# A Minibinder on a CheW-like Domain from Lysobacter

The target is a CheW-like domain-containing protein from Lysobacter. The surface considered here spans several strands, their neighboring loops and part of a helix, mixing aliphatic and aromatic side chains with polar groups. The binder is a 76-residue minibinder.

Target sequence: MSSPEIDIASPDARTPAAVPRIAFRPHRAMPWLVLPHGLAMQVLIDAHAVQVPNTRSWFRGVVSQRGNLIPVFDLAEWAGLPPERAERELIASINLGTHASACALVCSDTPTLTRLSTTADDDASPASEERAGTVPPALAPYLSRRQRGDIGPAHEFDILRWIAAAAAHVPASGH

Starting binder: SFSFYKFNTKQIRLLLKFIESSMVSDSSGDSDDESEKIQERIKKLREFLDSNDDKNDDEYRELFSEFLEDIIGEVI

Folding the sequences together gives this model.
């Protein structure tokens, strides 16, 4: 097996190659969101949420993964965007592993890998932001500043903090 | 049937919290009755889980499966 072909040293302000991050997109009108380090995401093939009656529509219901029932959320709808109503619904589960707790999110695109840069994040151009999607105000408290990624602009998503807020029935901040 | 699902108490508590937090309040007469019944059952399940922490995972699973089959009305 040959050695890695990674660029070993550009001696300028050397940083190691960024660790790839998992990115997903809740809605076509939104930017890419990036999971915290250490979390894994898995697309559930042919999964369909079973809706729970008398619940808000952003709580899509439950799916089964390996015999566990997992709540399914639509972040975009929670944040006030109209549902996309795509023919196929992409559902991706997020498993913490340490506590056997899991949730799943509706996605408009297949999750992918990206690397983030902290040095190209201050794009002042409004046109670039429109092409990159828009952060709904209700979701902004759970997102990092915009960062540049291989796949375009992205925000880190504090899913654990969002889950805690949603489980506590805290209204969307509406800010 | 939900009786074949693996449920641990942490996942059950999480599901109950999200079902409860997402419930639509009584703003119309029809859904008021159904919503109240569901919330009462959720409260009973939570009280059972709180009072019987690590004793019978199979008993918790059975109660939760019956609850889900009742409110969802479809899984066989």
């Amino acid at each position: 097996m040959s050695s890695p072909e990674i660029d070993i040293a550009s001696p300028d302000a050397r940083t190691p190659a960024a660790v790839p991050r998992i990115a997903f997109r809740p809605h076509r009108a939104m930017p890419w969101l990036v999971l915290p380090h250490g979390l894994a995401m898995q697309v559930l093939i042919d999964a369909h949420a079973v809706q729970v009656p008398n619940t808000r529509s952003w709580f899509r219901g439950v799916v089964s993964q390996r015999g566990n029932l997992i709540p399914v959320f639509d972040l975009a709808e929670w944040a006030g965007l109209p549902p996309e109503r795509a023919e196929r619904e992409l559902i991706a589960s997020i498993n913490l592993g340490t506590h056997a707790s899991a949730c799943a999110l509706v996605c408009s695109d297949t999750p992918t890998l990206t690397r983030l840069s902290t040095t190209a994040d201050d794009d002042a151009s409004p046109a670039s932001e429109e092409r990159a999607g828009t952060v709904p105000p209700a979701l902004a408290p759970y997102l990092s500043r915009r960062q540049r990624g291989d796949i375009g602009p992205a925000h880190e998503f504090d899913i654990l903090r969002w889950i805690a807020a949603a489980a506590a029935h805290v209204p969307a901040s509406g800010h | 049937s939900f009786s074949f699902y693996k449920f641990n108490t942490k996942q059950i508590r999480l599901l109950l919290k999200f079902i409860e937090s997402s419930m639509v309040s009584d703003s119309s007469g029809d859904s008021d009755d159904e919503s109240e019944k569901i919330q009462e059952r959720i409260k009973k399940l939570r009280e059972f889980l709180d009072s019987n922490d690590d004793k019978n995972d199979d008993e918790y699973r059975e109660l939760f499966s019956e609850f889900l089959e009742d409110i969802i009305g479809e899984v066989i």

All structures and binding outcomes here are computed from models, not measured. Each design edits the parent, the best binder so far. The first parent is the starting binder, which cannot be placed reliably on the target.

## 1. Ser21Ala, Ser22Asp and Met23Gln

Against the parent, Ser21Ala, Ser22Asp and Met23Gln are predicted to make a poorer binder. The edits put a methyl group, a negative charge and an amide around the end of the binder's first helix. Neither sequence has a dependable position on the target, so contacts cannot explain the loss.

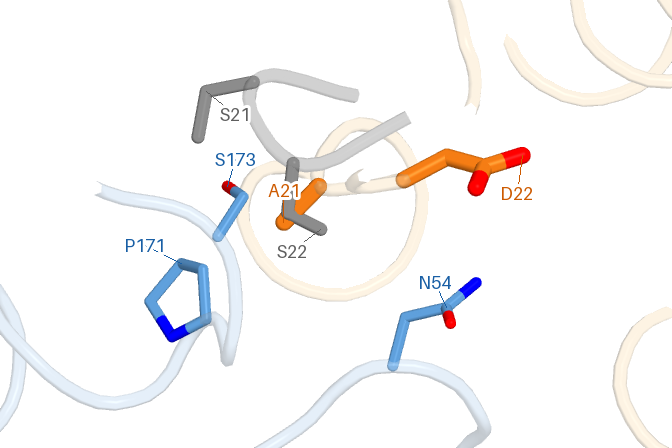
Ser22Asp and Ser21Ala near target Asn54, Pro171 and Ser173, with the old binder laid onto the new pose (old side chains gray, new ones orange, target blue). Here and below, any dashes link polar atoms that lie close in one sampled model; the text follows the consensus of the predictions, so the two can differ.

## 2. Gln11Leu and Leu14Ile

The predicted consequence of Gln11Leu and Leu14Ile is weakened binding. Within the first helix, one edit removes a hydrogen-bonding amide and the other moves a branch closer to the backbone. Placement remains uncertain, leaving the cause unresolved.

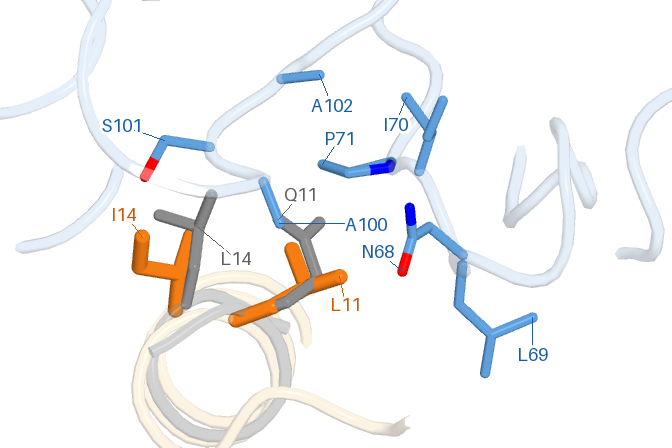
Gln11Leu and Leu14Ile beside target Leu69, Pro71 and Ala102.

## 3. Phe7Ile, Gln11Tyr and Val24Gln

Should the binder carry Phe7Ile, Gln11Tyr and Val24Gln, its affinity is expected to fall. The first helix gains an aromatic ring, the loop before it loses one, and the loop after it becomes more polar. Again there is no trustworthy complex to interpret.

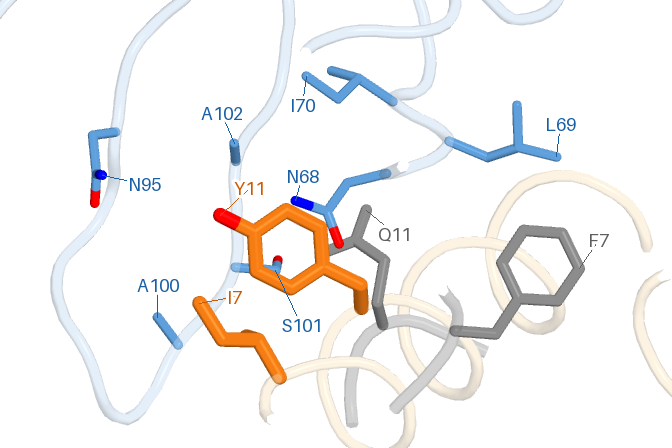
Gln11Tyr and Phe7Ile beside target Asn68, Leu69 and Ala102.

## 4. Lys6Asn and Ser21Ala

Lys6Asn and Ser21Ala are predicted to give a better binder than the parent, and a defined complex emerges. In the opening loop, binder Asn6 forms a backbone-to-backbone hydrogen bond with target Gly67, and both lies against and hydrogen-bonds to target Asn68. Binder Ala21 rests on target Ala167.

A short amide plausibly suits the polar turn, while alanine favors a helix and offers a small nonpolar face. Neither edit can take sole credit. This design becomes the parent.

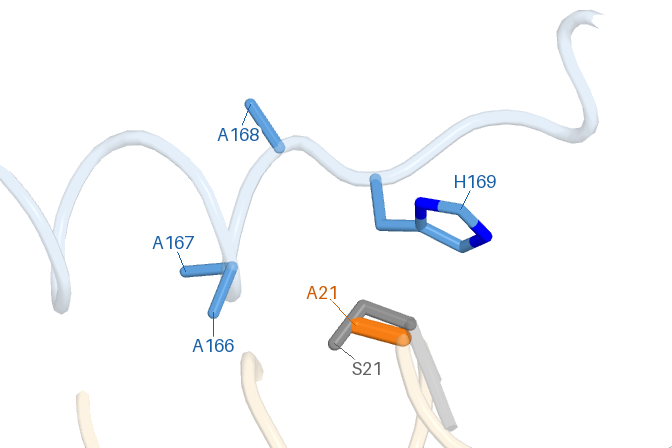
Ser21Ala beside target Ala166, Ala167, Ala168 and His169.

## 5. Ile19Tyr and Ile72Val

The modelled consequence of Ile19Tyr and Ile72Val is greatly weakened binding. In the parent, Ile19 of the first helix meets target Val52 and Phe59, while Ile72 of the third covers target Val50, Val52 and Val62. The edited binder loses its reliable placement. Tyrosine may crowd this hydrophobic patch, or valine may underfill it.

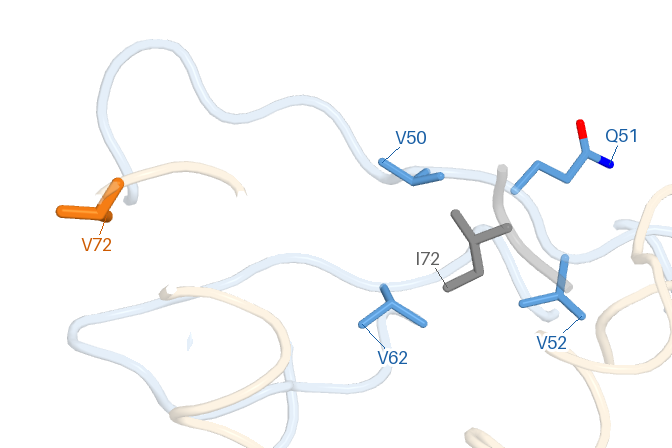
Ile72Val near target Val50, Val52 and Val62, with the variant laid onto the parent's pose.

## 6. Lys10Ser and Ser22Thr

With Lys10Ser and Ser22Thr, affinity is expected to rise. Binder Ser10 settles against target His99, which the longer lysine only grazed. Binder Thr22 keeps serine's backbone hydrogen bond with target Arg56 and its contacts with target Trp58 and Phe59, and now also presses against Arg56. Threonine's extra methyl may fill space at the helix end without sacrificing the hydroxyl. Both edits pass into the new parent.

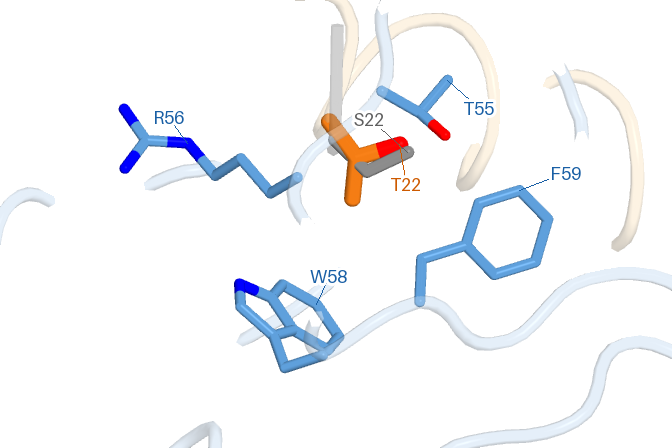
Ser22Thr beside target Thr55, Arg56, Trp58 and Phe59.

## 7. Phe2Tyr, Met23Leu and Ile72Leu

Phe2Tyr, Met23Leu and Ile72Leu are predicted to improve on the parent. Binder position 2 has no lasting contact before or after, and Leu23 keeps methionine's contact with target Asn54 but loses Thr55. Binder Ile72, which in this parent only skims target Val50, gives way to a leucine that engages Val50 and Val52. Binder Ile76 also gains target Val50 and Ser64.

Better nonpolar coverage of the valines is a plausible explanation, although no edit is isolated. All three are carried forward.

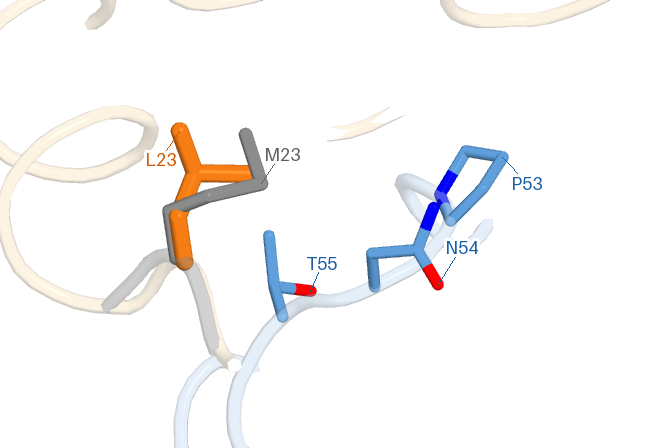
Met23Leu beside target Pro53, Asn54 and Thr55.

## 8. Lys17Ser and Asp54Pro

The computed consequence of Lys17Ser and Asp54Pro is strengthened binding. Ser17, in the first helix, retains only a trace of lysine's contact with target Ala167, and binder loop position 54 stays off the interface.

The gains lie elsewhere: binder Tyr2 reaches target Leu69, Tyr5 reaches target Ser64, and Asn8 hydrogen-bonds to the backbone of target Ala100, while binder Phe64 leaves Leu69. The effect may be indirect, perhaps through proline stiffening its loop. This design becomes the parent.

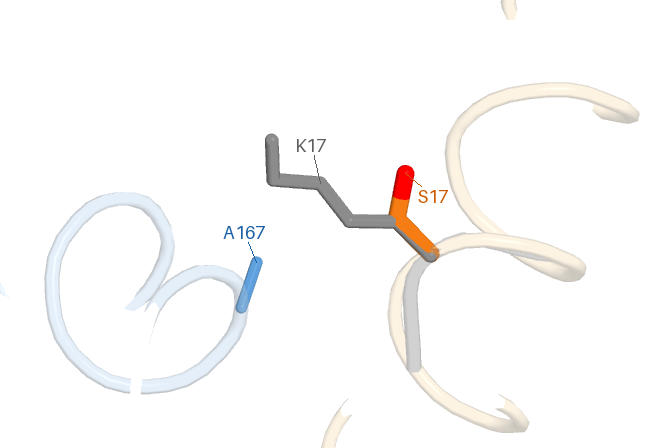
Lys17Ser beside target Ala167.

## 9. Val24Glu and Glu40Lys

If the binder takes Val24Glu and Glu40Lys, its predicted affinity falls. Binder Glu24 keeps the backbone hydrogen bond with target Asn54, but its packing shifts from target Asn54 and Thr55 to Thr55 and Arg56, with no salt bridge evident. Position 40, in the second helix, has no persistent target contact either way. Compact valine may suit this loop better, though the binder's opening loop also loses contacts.

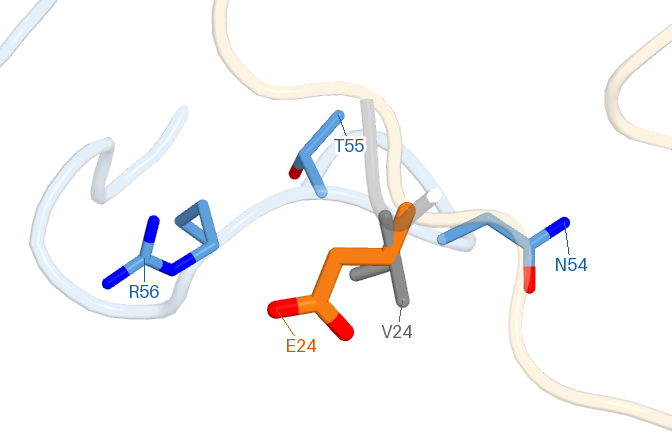
Val24Glu beside target Asn54, Thr55 and Arg56.

## 10. Tyr5Ile, Leu45Met and Ile76Phe

Tyr5Ile, Leu45Met and Ile76Phe are predicted to leave a poorer binder. Binder Tyr5 spans target Ser64, Gly67 and Leu69, whereas isoleucine reaches only Leu69. At the binder's C-terminus, Phe76 trades target Val63 for Ser64 while keeping Val50, Val62 and Leu69. Position 45 stays out of contact. Reduced coverage or the changed terminal shape could be responsible.

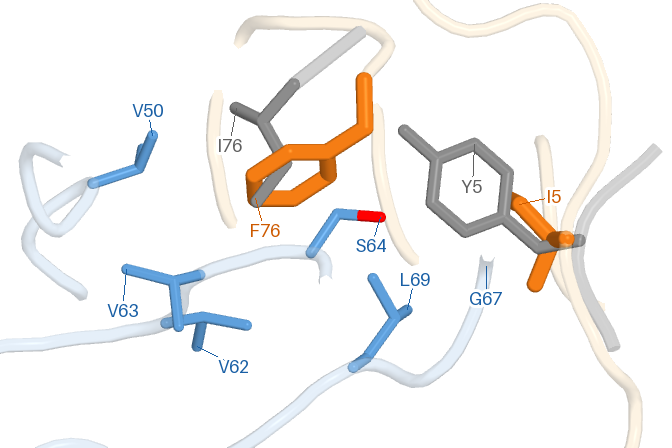
Ile76Phe and Tyr5Ile beside target Val50, Val62, Val63, Ser64, Gly67 and Leu69.

## 11. Ile19Val, Ser35Val and Ile76Phe

The expected consequence of Ile19Val, Ser35Val and Ile76Phe is weaker binding. Binder Val19 keeps target Phe59 but loses Val52, and Phe76 gives up isoleucine's hydrophobic partners for a faint touch on target Ser64. Binder Val35, in the second helix, meets target Asn54 more firmly than serine did, apparently too little to offset the thinner nonpolar packing.

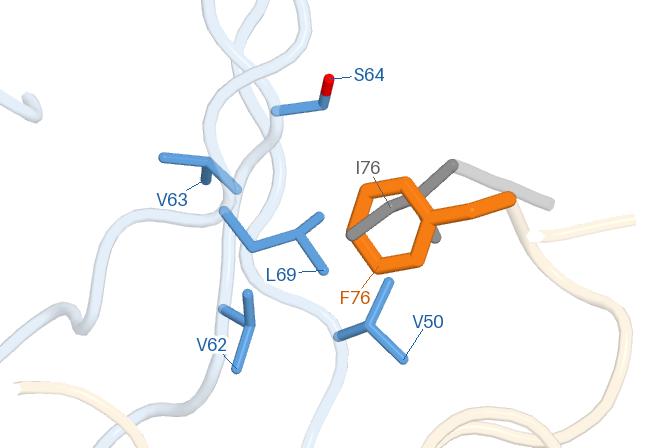
Ile76Phe beside target Val50, Val62, Val63, Ser64 and Leu69.

## 12. Phe4Gly, Ile19Val and Val24Glu

Should the binder carry Phe4Gly, Ile19Val and Val24Glu, its affinity is predicted to fall sharply. Binder Val19 retains both of isoleucine's partners this time, and Glu24 again shifts toward target Arg56. Binder Phe4 has no stable target contact and Gly4 merely brushes target Gly67, yet binder Asn6 loses its backbone bond to that residue. Glycine may loosen the opening loop, but its share of the loss is unknown.

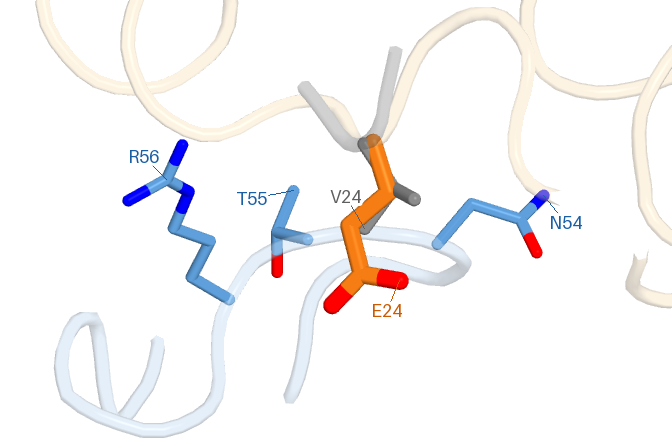
Val24Glu beside target Asn54, Thr55 and Arg56.

## 13. Tyr2Phe, Leu15His and Thr22Asp

Against the parent, Tyr2Phe, Leu15His and Thr22Asp are predicted to make a far poorer binder, with no reliable placement. In the parent, Tyr2 touches target Leu69, Leu15 lightly borders target Phe59, Val62, Leu69 and Pro71, and Thr22 sits against target residues including Trp58 and Phe59. Polar histidine and charged aspartate are probably costly to bury in such nonpolar surroundings.

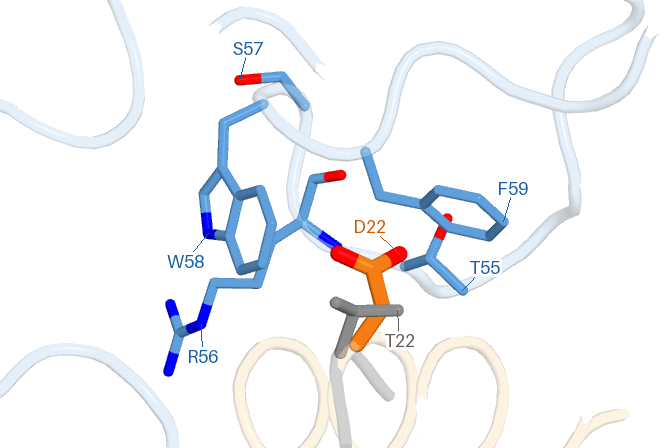
Thr22Asp near target Arg56, Trp58 and Phe59, with the variant laid onto the parent's pose.

## 14. Tyr5His, Asn6Tyr and Ile19Thr

The predicted consequence of Tyr5His, Asn6Tyr and Ile19Thr is much weaker binding. Binder His5 only grazes target Gly67, and Tyr6 keeps none of asparagine's hydrogen bonds to target Arg66, Gly67 and Asn68. The smaller, polar Thr19 makes only glancing contact with target Val52, Thr55 and Phe59. Polar anchoring and hydrophobic packing erode together, which may explain the size of the loss.

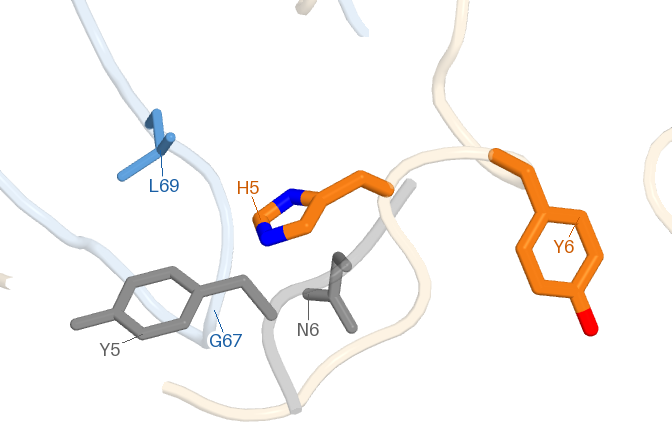
Tyr5His and Asn6Tyr near target Gly67 and Leu69, with the old binder laid onto the new pose.

## 15. Ile19Val and Phe64Tyr

With Ile19Val and Phe64Tyr, affinity is expected to drop. Binder Val19, one carbon short of isoleucine, again loses target Val52. In the third helix, binder Tyr64 just reaches target Leu69, where phenylalanine had no lasting contact. Binder Asn6 also loses its bonds to the backbone of target Arg66 and Gly67, so even these conservative edits may disturb distant contacts.

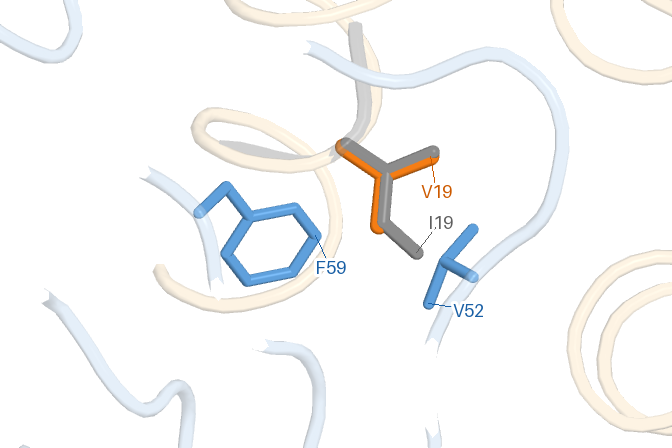
Ile19Val beside target Val52 and Phe59.

## 16. Phe18Ala and Ile76Phe

Phe18Ala and Ile76Phe are predicted to yield a poorer binder than the parent. Binder Phe18, in the first helix, bridges target Trp58, Phe73, Ile163, Ala166 and Ala167. Alanine instead meets target Phe59, Pro71 and Phe73, losing the target helix. Binder Phe76 again exchanges target Val63 for Ser64. Either change in nonpolar fit could contribute.

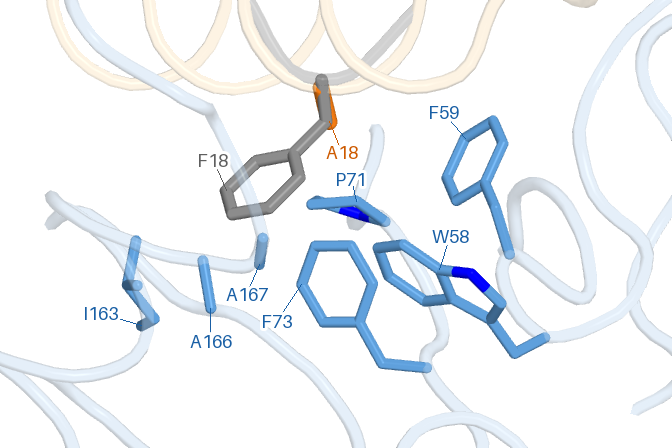
Phe18Ala among target Trp58, Phe59, Pro71, Phe73, Ile163 and Ala167.

## 17. Tyr5Ile and Phe18Ala

The computed consequence of Tyr5Ile and Phe18Ala is roughly preserved binding. Binder Ile5 only skims target Gly67 and Leu69, and Ala18 makes the same exchange as before. Binder Leu15 gains target Val62 and Leu69, but it also does so in design 16, so the contacts do not clearly explain the tolerance. Neither ring appears indispensable, which casts more suspicion on Ile76Phe. The parent is retained.

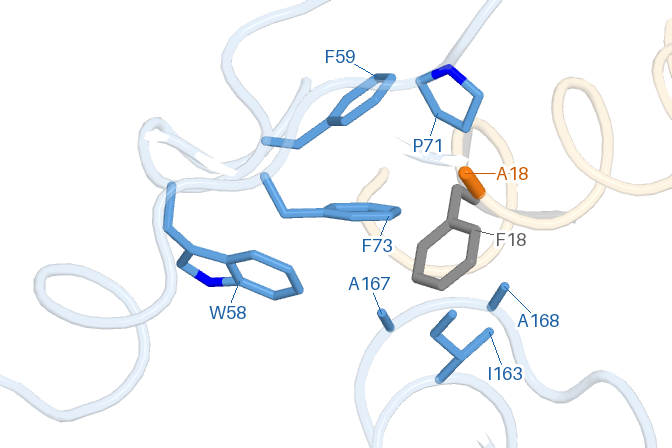
Phe18Ala among target Trp58, Phe59, Pro71, Phe73, Ile163 and Ala167.

## 18. Tyr5Ile and Val24Glu

Should the binder carry Tyr5Ile and Val24Glu, its predicted affinity falls. Binder Ile5 keeps only target Leu69, Glu24 again moves its packing from target Asn54 to Arg56, and hydrogen bonds to the backbone of target Arg66 and Ala100 disappear. Since Tyr5Ile is tolerated in design 17, glutamate is the likelier liability.

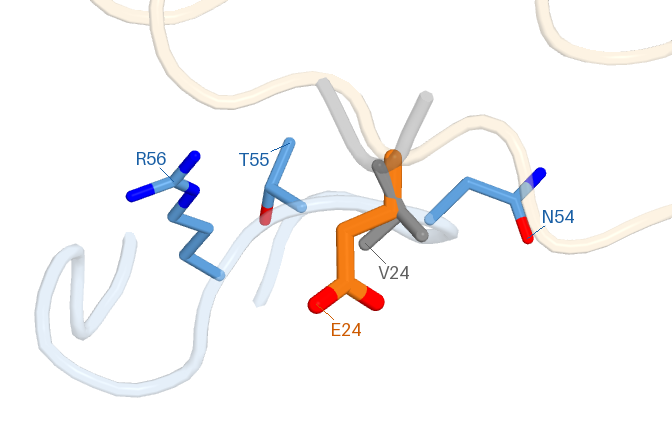
Val24Glu beside target Asn54, Thr55 and Arg56.

## What the target wants from a binder

The best binder is design 8, predicted to bind far better than the start and with a confidently modelled interface. It carries Phe2Tyr, Lys6Asn, Lys10Ser, Lys17Ser, Ser21Ala, Ser22Thr, Met23Leu, Asp54Pro and Ile72Leu.

Final binder: SYSFYNFNTSQIRLLLSFIEATLVSDSSGDSDDESEKIQERIKKLREFLDSNDPKNDDEYRELFSEFLEDILGEVI

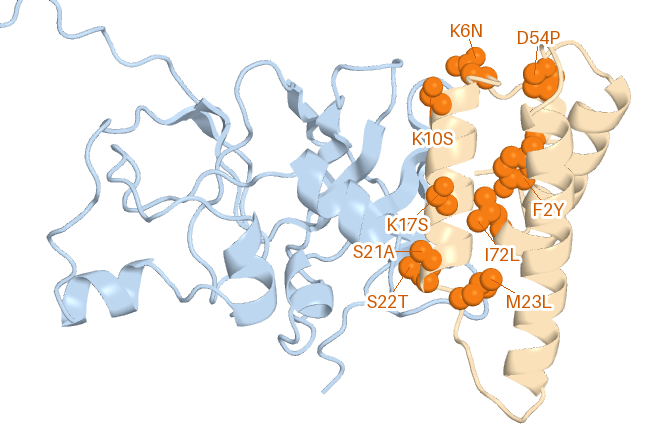
The whole final complex, with the target pale blue, the binder pale orange and side chains that differ from the start as orange spheres.

The predictions favor aliphatic side chains over the target's hydrophobic patch: binder Ile19 against Val52 and Phe59, Leu72 against Val50 and Val62, and Ile76 against Val50, Val62, Val63 and Leu69. Binder Leu14, Leu68 and Ile71 extend this cover. Binder Phe18 and Tyr5 add broad contacts, though they can be replaced together at little predicted cost.

Around the patch, the models favor compact residues and hydrogen bonds to the target's backbone. Binder Asn6 holds the turn from target Arg66 to Asn68, Asn8 bonds to target Ala100, and Gln11 to target Leu69 and Ala102. Binder Thr22 and Val24 pair their backbones with target Arg56 and Asn54, while the small Ser10 and Ala21 fit against target His99 and Ala167.

The predictions disfavor designs that replace binder Ile19 with something smaller, larger or more polar, put phenylalanine at 76, place an acid at 22 or 24, or give up Asn6 or Gln11. Because every design combines edits, these preferences are inferences, best supported where they recur with different partner edits.